# Nanobody substitutions at an interface with phosphoheptose isomerase 1

## The starting design

The target is a bacterial phosphoheptose isomerase 1, and the binder is a nanobody (VHH). All structures and effects on binding described here are computed estimates that have not been tested experimentally.

Target sequence: MKNFLKEYADKESQLITNLSATEFQKAIDILNDAYKKGKQIFIVGNGGSASTANHFVCDLGKNGVQKKGQRRFRIISLSDNTEKITAFGNDVAFEEIFSEQLENLMNDGDVLIVLSASGNSPNLIKACEFAEKKNAKIIGLTGFDGGKVMNFAHSNLIVQAESYEQIEDVHLMILHMIVSYYKVYPNVLTD

Starting design: QVQLVESGGGSVQAGGSLRLSCAASGSLDSFRRVAWFRQAPGKGREGVAVIIQGPMYADAVKGRFTISQDNAKNTLYLQMNSLKPEDTAMYYCAAAGKGGGGSIFGEEGNYDYWGQGTQVTVSS

Predicted structure:
């Protein structure tokens, strides 16, 4: 048991240490530009990554801008409306559950954040394809080799691992790091 | 079109070191991943080391091999220390702009460019 915990922790620490500062900066630049231009930010994920997507909406949307009177990020999860997910899944196809919601909501130049350990889920790829047609910027949080999401994303935050649990741990850490960044450097949104 | 040419292979006794080089004819930093694969006689190609966001290694070579990239020289390196007979293989340099595989190395078919290989032989 002690060796299992230590091996898990050592691998996790390596994954965090290997995060690309360049790709993180690209994600921040995309979000800064979207904020300054009043664009929407959509976030999507399946399963546990749906919960992570919904969590980030609260973190960024509520706490990313703390100054009273300053407008907040326009961040929206497409993983939080059971009615739309089940209706599109039942009446169209499960692979269309996110792209069909983007059809209603996404404007040209908006942002899509994709959370996918594999980077290969068909409904996320369909969302990427739709976002590309809208000239959206795409931020991918993935694992393994980046998956097919890597081919669409303008910022690729790839957790180079094959453990879904550790990939998803690090995805939440990245999203918390983004929120922490705006708390520490709030003036990047107004300059 | 990018050409990849490996060099630095050879014969060495167990415990020895070799440094492989992979010279690219174009800009190596334009690829989203660069990797070393190897193929032992009678086996398929397997990933050895890759750079995507940072360096990652196959378990069998962790702590012994180091992948690095010199973008000014358009050259990828593999420093191989503490070599074992099991490391005997043809070593290939590869580069890709695409993801889509189910491992940290991706799938062999997702690499756009391959070198011809350089032989590494490790004797007991």
């Amino acid at each position: 048991m002690k060796n299992f915990l230590k091996e898990y922790a050592d691998k996790e620490s390596q994954l965090i240490t290997n995060l690309s500062a360049t790709e993180f900066q690209k994600a921040i630049d995309i979000l800064n530009d979207a904020y300054k231009k009043g664009k929407q930010i959509f976030i999507v994920g399946n399963g546990g990554s749906a919960s992570t997507a919904n969590h980030f909406v609260c973190d960024l949307g509520k706490n990313g801008v703390q100054k009273k009177g300053q407008r907040r990020f326009r961040i929206i999860s497409l993983s939080d409306n059971t009615e739309k997910i089940t209706a599109f899944g039942n009446d169209v196809a499960f692979e269309e559950i996110f792209s069909e919601q983007l059809e209603n909501l996404m404007n040209d130049g908006d942002v899509l954040i994709v959370l996918s350990a594999s980077g290969n889920s068909p409904n996320l790829i369909k969302a990427c394809e739709f976002a590309e047609k809208k000239n959206a910027k795409i931020i991918g949080l993935t694992g393994f080799d980046g998956g097919k999401v890597m081919n669409f994303a303008h910022s690729n935050l790839i957790v180079q691992a094959e453990s879904y649990e550790q990939i998803e741990d690090v995805h939440l850490m990245i999203l918390h790091m983004i929120v922490s960044y705006y708390k520490v450097y709030p003036n990047v949104l107004t300059d | 079109q990018v050409q990849l040419v490996e060099s630095g292979g050879g014969s060495v006794q167990a415990g020895g070191s070799l440094r492989l080089s992979c010279a690219a004819s174009g800009s190596l930093d334009s690829f989203r991943r660069v990797a070393w694969f190897r193929q032992a006689p009678g086996k398929g190609r397997e990933g050895v080391a890759v750079i995507i966001q940072g360096p990652m290694y196959a378990d069998a070579v962790k702590g012994r091999f180091t992948i690095s990239q010199d973008n000014a020289k358009n050259t990828l390196y593999l420093q191989m220390n503490s070599l074992k007979p099991e490391d005997t293989a043809m070593y290939y340099c590869a580069a890709a702009g695409k993801g889509g595989g189910g491992s940290i190395f991706g799938e062999e078919g997702n690499y756009d460019y391959w070198g011809q290989g350089t032989q590494v032989t490790v004797s007991s």

Residues are numbered sequentially along each chain, not by an antibody scheme. In the starting model, all three of the binder's complementarity-determining loops (CDRs) reach the target. In CDR1, R32 rests against target M150, and R33 forms a salt bridge with target D145. In CDR2, I52 touches target D145 and Q160, Q53 lies against target S20 and I158, and M56 meets target Q160, which also has backbone hydrogen bonds with binder Q53 and G54.

CDR3 presents a run of glycines. G99 makes a backbone hydrogen bond to target N151, and G100 and G101 do the same to target D145. Further along, binder I104 sits against target F144, Q160 and A161, with a backbone hydrogen bond to target E162.

## The surface around target M150 and D145

The substitution G99->F in CDR3, compared with the starting design, is predicted to preserve affinity for the target. Phenylalanine keeps the glycine's backbone hydrogen bond to target N151 and adds packing against target M150, N151, N156 and I158. However, binder R32 leaves target M150, Q53 leaves target S20, and I104 loses its bond to target E162. These losses may offset the new packing. The starting design is retained.

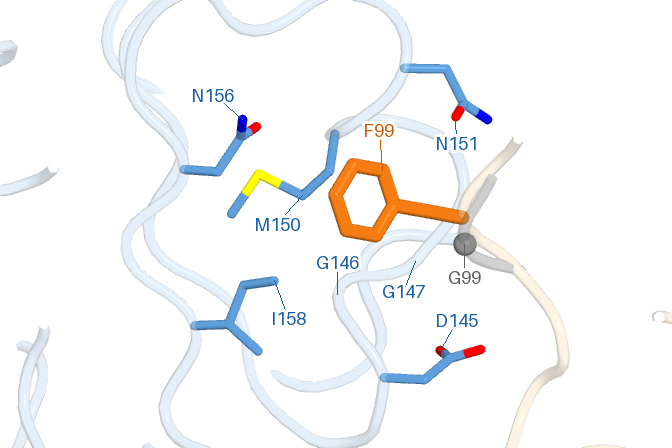
G99->F near target M150, N151, N156 and I158, with the old side chain in gray, the new one in orange and target residues in blue. These views use one predicted model apiece and draw its polar contacts as dashes; the description keeps to bonds found in a majority of the models.

With R32->K in CDR1 and G100->R in CDR3, affinity will probably stay about the same. Lysine rests on target M150 as arginine did, consistent with their similar long, partly nonpolar side chains. R100 gives up the glycine's backbone bond to target D145 and only grazes target N120, D145 and G147. No salt bridge forms despite the nearby acid, and neither substitution is kept.

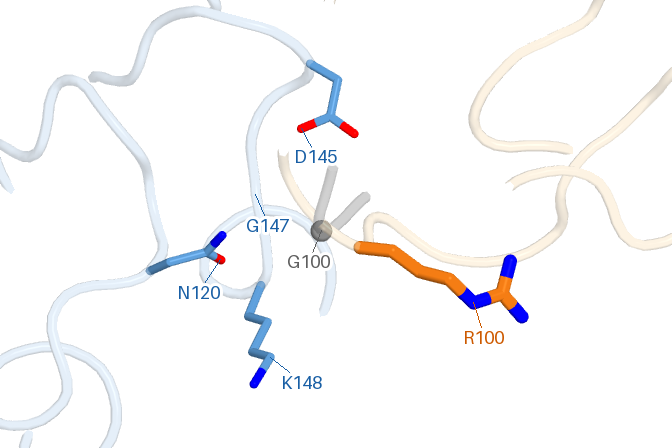
G100->R near target N120, D145, G147 and K148.

Once G54->Q in CDR2 and G99->F are both in the sequence, predicted affinity is higher. Q54 retains the backbone bond to target Q160, while its side chain reaches target N18, lying against it and hydrogen bonding to its backbone. F99 again covers target M150, N151 and I158. Because G99->F alone makes little difference, the comparison points to Q54, at least when F99 is present. Its long side chain and terminal amide seem suited to reaching an exposed backbone group. This candidate becomes the best design so far.

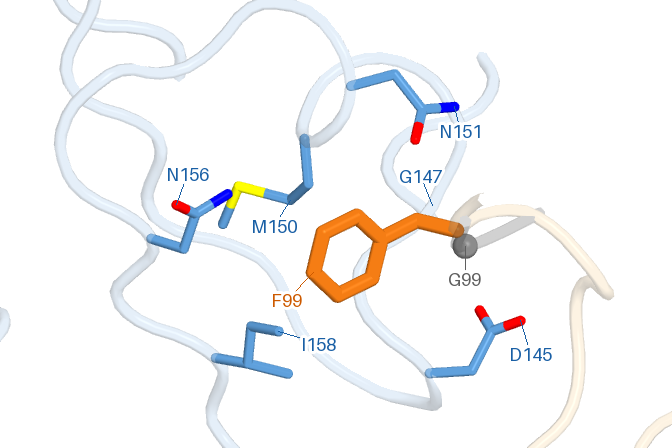
G99->F beside target D145, M150, N151 and I158.

## CDR2 and CDR3 around target Q160 and I158

The next candidate combines I52->H in CDR2 with I104->H in CDR3, and the expected outcome is a large decline in binding. Previously, I52 lay against target D145, and I104 against target F144, Q160 and E162. The candidate has no reliably modeled binding position, so its contacts are unknown. Polar rings may fit poorly where branched hydrocarbon side chains sat, but the two effects cannot be separated. Both isoleucines stay.

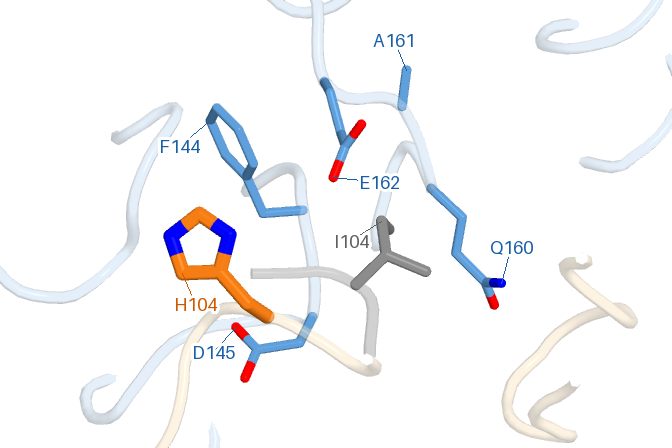
I104->H near target F144, Q160, A161 and E162, with the variant laid onto the earlier design's pose.

Computed affinity following Q53->N in CDR2 turns out lower. Glutamine hydrogen bonded to the backbone of target N156 and touched target I158, both in a strand. Asparagine loses these contacts and meets target S20 instead, though its backbone still bonds to target Q160. The same amide on a side chain one carbon shorter apparently cannot reach the strand. Q53 is retained.

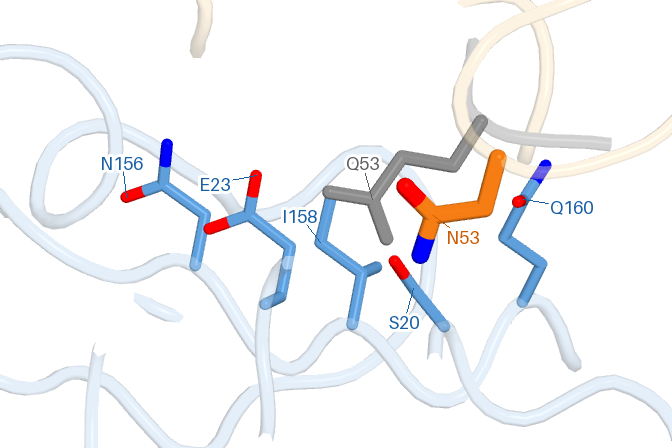
Q53->N near target S20, N156, I158 and Q160.

With I52->F and F99->Y in place, the binder is predicted to fall far behind the best design so far. The contacts of I52 with target D145, and of F99 with target M150, N151 and I158, give way to a model too uncertain to interpret. Both candidates with a ring at binder position 52 share this result, which could indicate limited room there. Neither isolates that substitution, however, and the tyrosine hydroxyl may also matter. The pair is discarded.

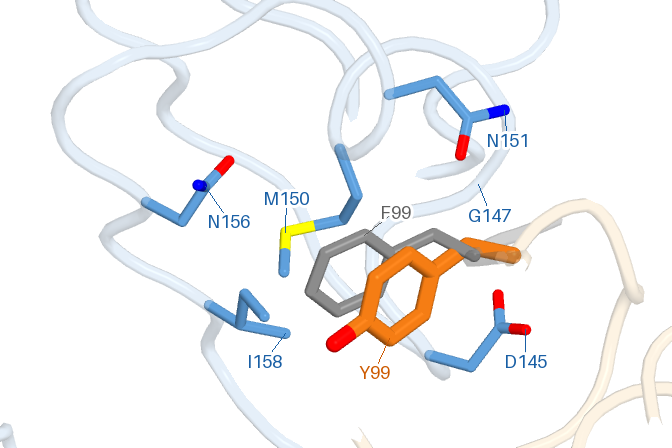
F99->Y near target M150, N151, N156 and I158.

F99->P, compared with the best design so far, is predicted to reduce affinity. Proline contacts target G147 and K148 in place of M150, N151 and I158. The backbone bond to target N151 disappears, as does the bond from binder G101 to target D145, and new hydrogen bonds from binder R32 evidently do not compensate. Proline lacks a backbone NH and restricts the chain, so it plausibly disturbs a loop shape that both glycine and phenylalanine allow. F99 stays.

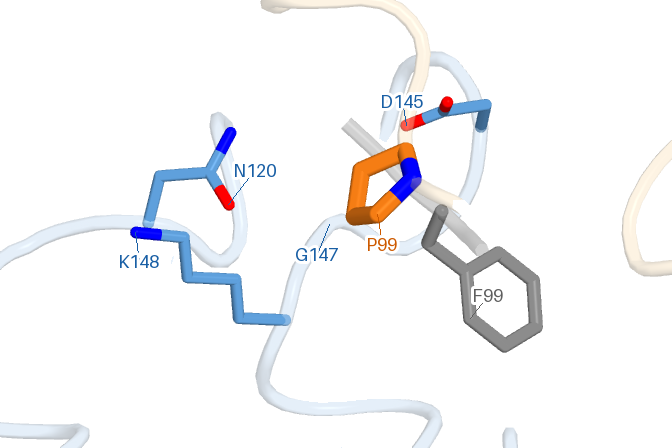
F99->P near target N120, D145, G147 and K148, with the old binder laid onto the new pose.

## The CDR3 glycine run and target S118, N120 and D145

With G102->Y in CDR3, affinity will probably increase. The glycine offered only a backbone hydrogen bond to target D145, whereas tyrosine lies against target loop residues S118 and N120. A broad ring can cover small polar residues, and this added surface is a likely source of the gain. Elsewhere, binder R32 returns to target M150 and Q53 to target S20, although F99 loses its packing on target N151. This candidate becomes the best design so far, carrying Q54, F99 and Y102.

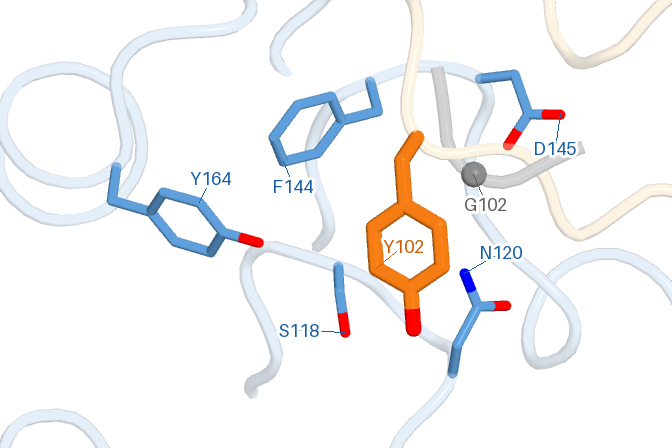
G102->Y near target S118, N120, F144 and Y164.

Once G101->T and Y102->H are in the sequence, modeled affinity is much lower. G101 had backbone bonds to target N120 and D145. Threonine keeps the bond to D145 and adds one from its side chain, but loses N120. H102 also leaves target N120, touching target S118 and F144 and hydrogen bonding to target Y164. Binder S103 loses its bonds to target D145 and E162. The new hydrogen bonds therefore seem to come at the expense of the loop's wider fit, and neither substitution is kept.

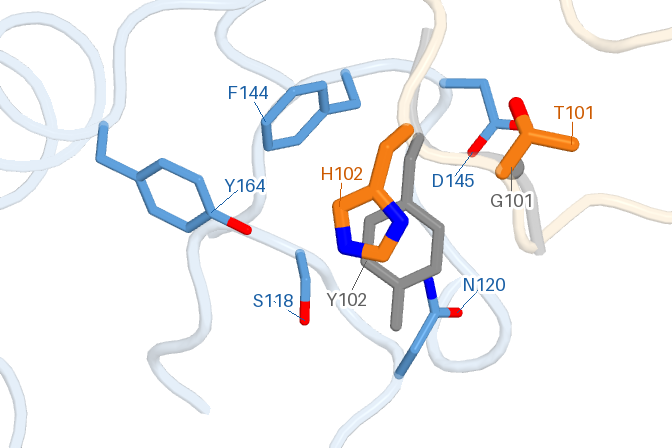
Y102->H and G101->T near target S118, N120, F144, D145 and Y164.

Another candidate restores two glycines through Q54->G and F99->G, and the predicted outcome is a decline. The backbone bonds to target Q160 and N151 survive, but the contacts of Q54 with target N18 and of F99 with target D145 and M150 vanish. The two side chains together thus appear to contribute even with Y102 present, and both are retained.

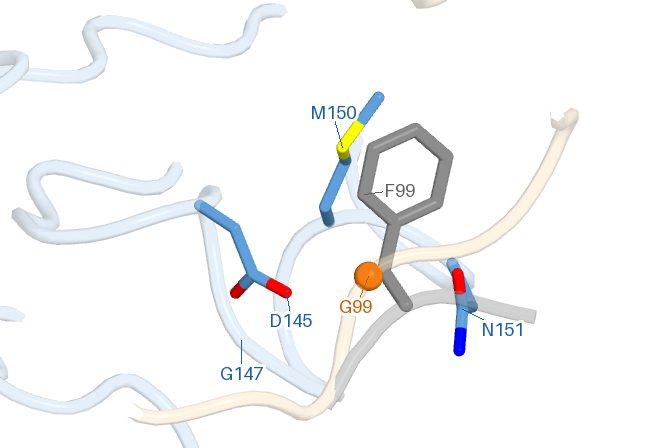
F99->G near target D145, G147, M150 and N151.

Predicted affinity following G101->D turns out far lower. Aspartate loses the glycine's backbone bonds to target N120 and D145 and makes no stable contact of its own. Binder R32 also leaves target M150, and F99 loses its bond to target N151. Repulsion from target D145 may contribute, but the earlier result with uncharged threonine suggests a broader need for glycine's small size or flexibility. G101 stays.

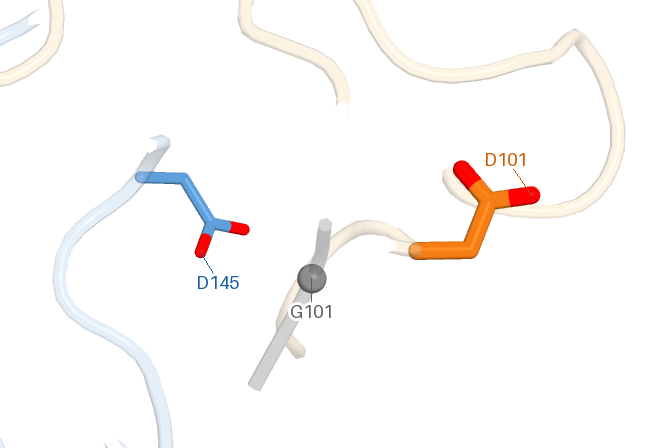
G101->D near target D145.

With G101->N and N110->S in CDR3, the binder is expected to greatly underperform the best design so far. N101 touches target D145 and bonds to it through both backbone and side chain, yet the bonds from binder positions 100 and 101 to target N120 are lost, along with the backbone pairing of binder S103 with target D145. N110 only brushed target D145, and serine makes no lasting contact. The pattern again suggests that a side chain at position 101 unsettles the loop, though N110->S may share responsibility. The pair is discarded.

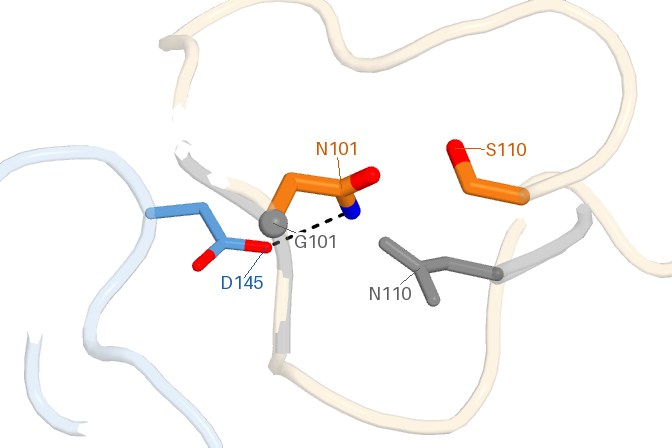
G101->N and N110->S near target D145.

F99->L with G101->K, compared with the best design so far, is predicted to reduce affinity sharply. Leucine only skims target D145, losing the phenylalanine's contacts with target M150 and N151. K101 loses the glycine's backbone bonds and finds no stable partner, despite having a charge complementary to target D145. Although leucine's share is unknown, the result fits a constraint on shape at position 101 better than one on charge. Neither substitution is kept.

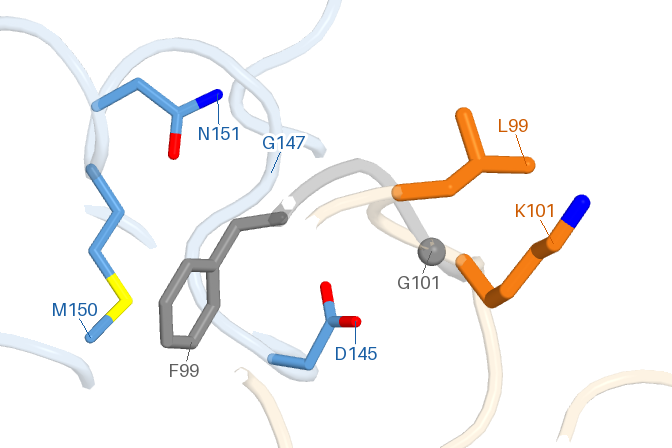
F99->L and G101->K near target D145, G147, M150 and N151.

## The flanks near target N18, S20 and S118

With Q54->L and M56->Y in CDR2, affinity will probably decrease substantially. Leucine still touches target N18 and keeps the backbone bond to target Q160, but it has no amide to hydrogen bond to N18. Y56 makes only slight contact with target Q160, where the flexible methionine sat closely. Binder S103 also loses its bonds to target D145 and E162, so the disturbance seems to spread into CDR3. Q54 and M56 are retained.

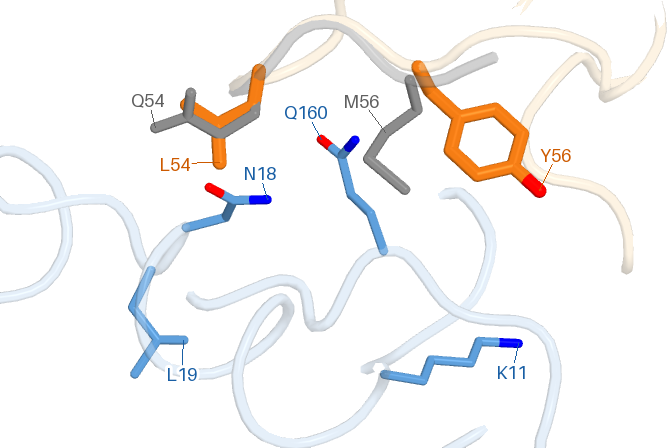
Q54->L and M56->Y near target K11, N18, L19 and Q160.

Once Y102->R and G106->D are in CDR3, computed affinity is far lower. Arginine abandons the tyrosine's contacts with target S118 and N120 and merely brushes target F144. G106 had a marginal contact with target D145, and aspartate has no stable one. Binder R32 and Q53 also leave target M150 and S20. Loss of the ring and the addition of an acid near target D145 are both plausible causes, and the pair is discarded.

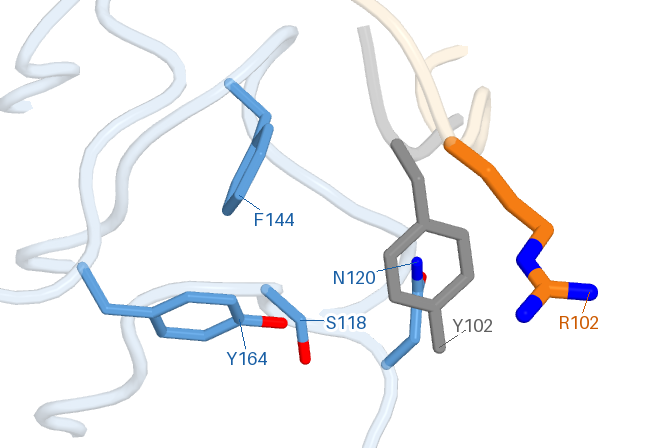
Y102->R near target S118, N120, F144 and Y164.

A further candidate pairs R32->I with Q53->E, and the expected outcome is a steep decline. R32 lay against target M150 and bonded to its backbone, while Q53 touched target S20 and I158 and bonded to the backbone of target N156 and I158. No dependable binding position emerges for the candidate. Neither new side chain can normally donate a hydrogen bond, which may matter next to backbone carbonyls, but the model cannot confirm this. R32 and Q53 stay.

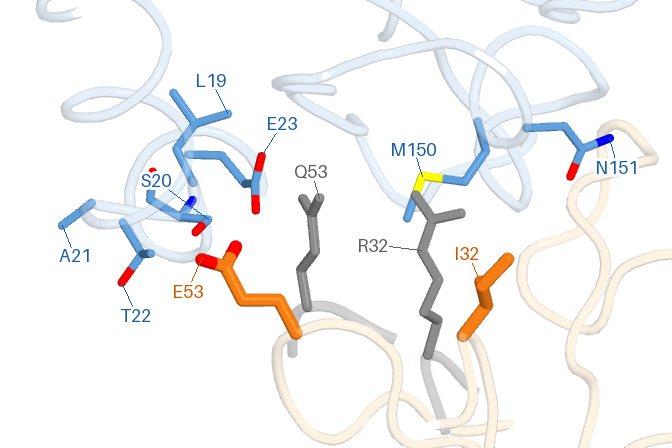
Q53->E and R32->I near target S20, E23, M150 and N151, with the variant laid onto the earlier design's pose.

Modeled affinity following F99->G and Y102->T turns out lower. G99 keeps the backbone bond to target N151 but loses the ring's packing on target D145 and M150. T102 only grazes target N120 and F144, and binder S103 loses its bond to target E162. The smaller residues probably cover too little of the target, and neither is kept.

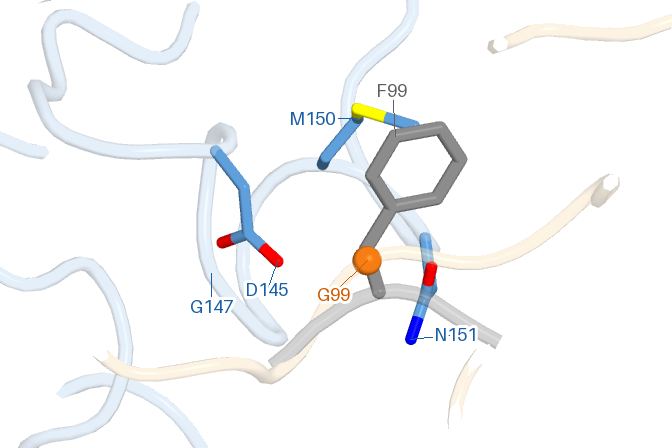
F99->G near target D145, G147, M150 and N151.

## The complete interface

The best design overall carries G54->Q, G99->F and G102->Y. It is predicted to bind far better than the starting design, with moderate confidence in the modeled interface.

Final design: QVQLVESGGGSVQAGGSLRLSCAASGSLDSFRRVAWFRQAPGKGREGVAVIIQQPMYADAVKGRFTISQDNAKNTLYLQMNSLKPEDTAMYYCAAAGKFGGYSIFGEEGNYDYWGQGTQVTVSS

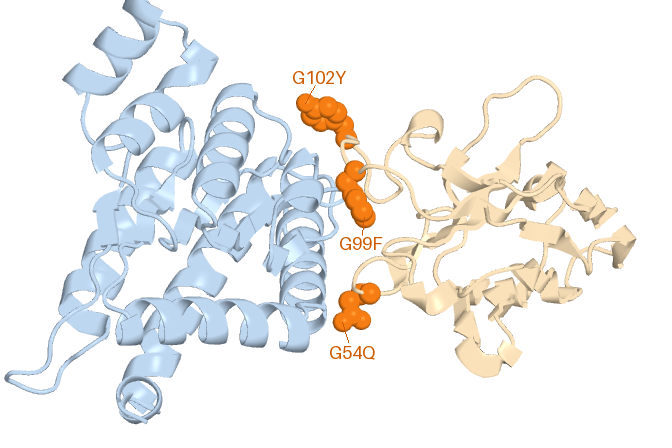
The whole final complex, with the target in pale blue, the binder in pale orange and the side chains that differ from the start as orange spheres.

The predictions favor a binder that surrounds target D145 with backbone hydrogen bonds from G100, G101 and S103 and a salt bridge from R33. Glycine is preferred at position 101, where every candidate with an acidic, basic or neutral polar replacement has much weaker predicted binding, although only aspartate is tried alone. On either side, the models favor tyrosine at position 102 to cover target S118 and N120, and a residue at position 99 that preserves the backbone bond to target N151. Phenylalanine does this while also reaching target M150, but shows no gain alone.

In CDR2, the predictions favor glutamines at positions 53 and 54, long enough to hydrogen bond to the target backbone at N156 and I158, and at N18, respectively. Evidence from paired substitutions also supports keeping the binder's nonpolar I52, M56 and I104 around target D145 and Q160, and a long basic side chain at position 32 against target M150. The models disfavor proline at position 99, a shorter amide at position 53 and, less certainly, rings at position 52. Above all, they weigh against side chains that gain a local contact while displacing the CDR3 backbone from target N120 and D145.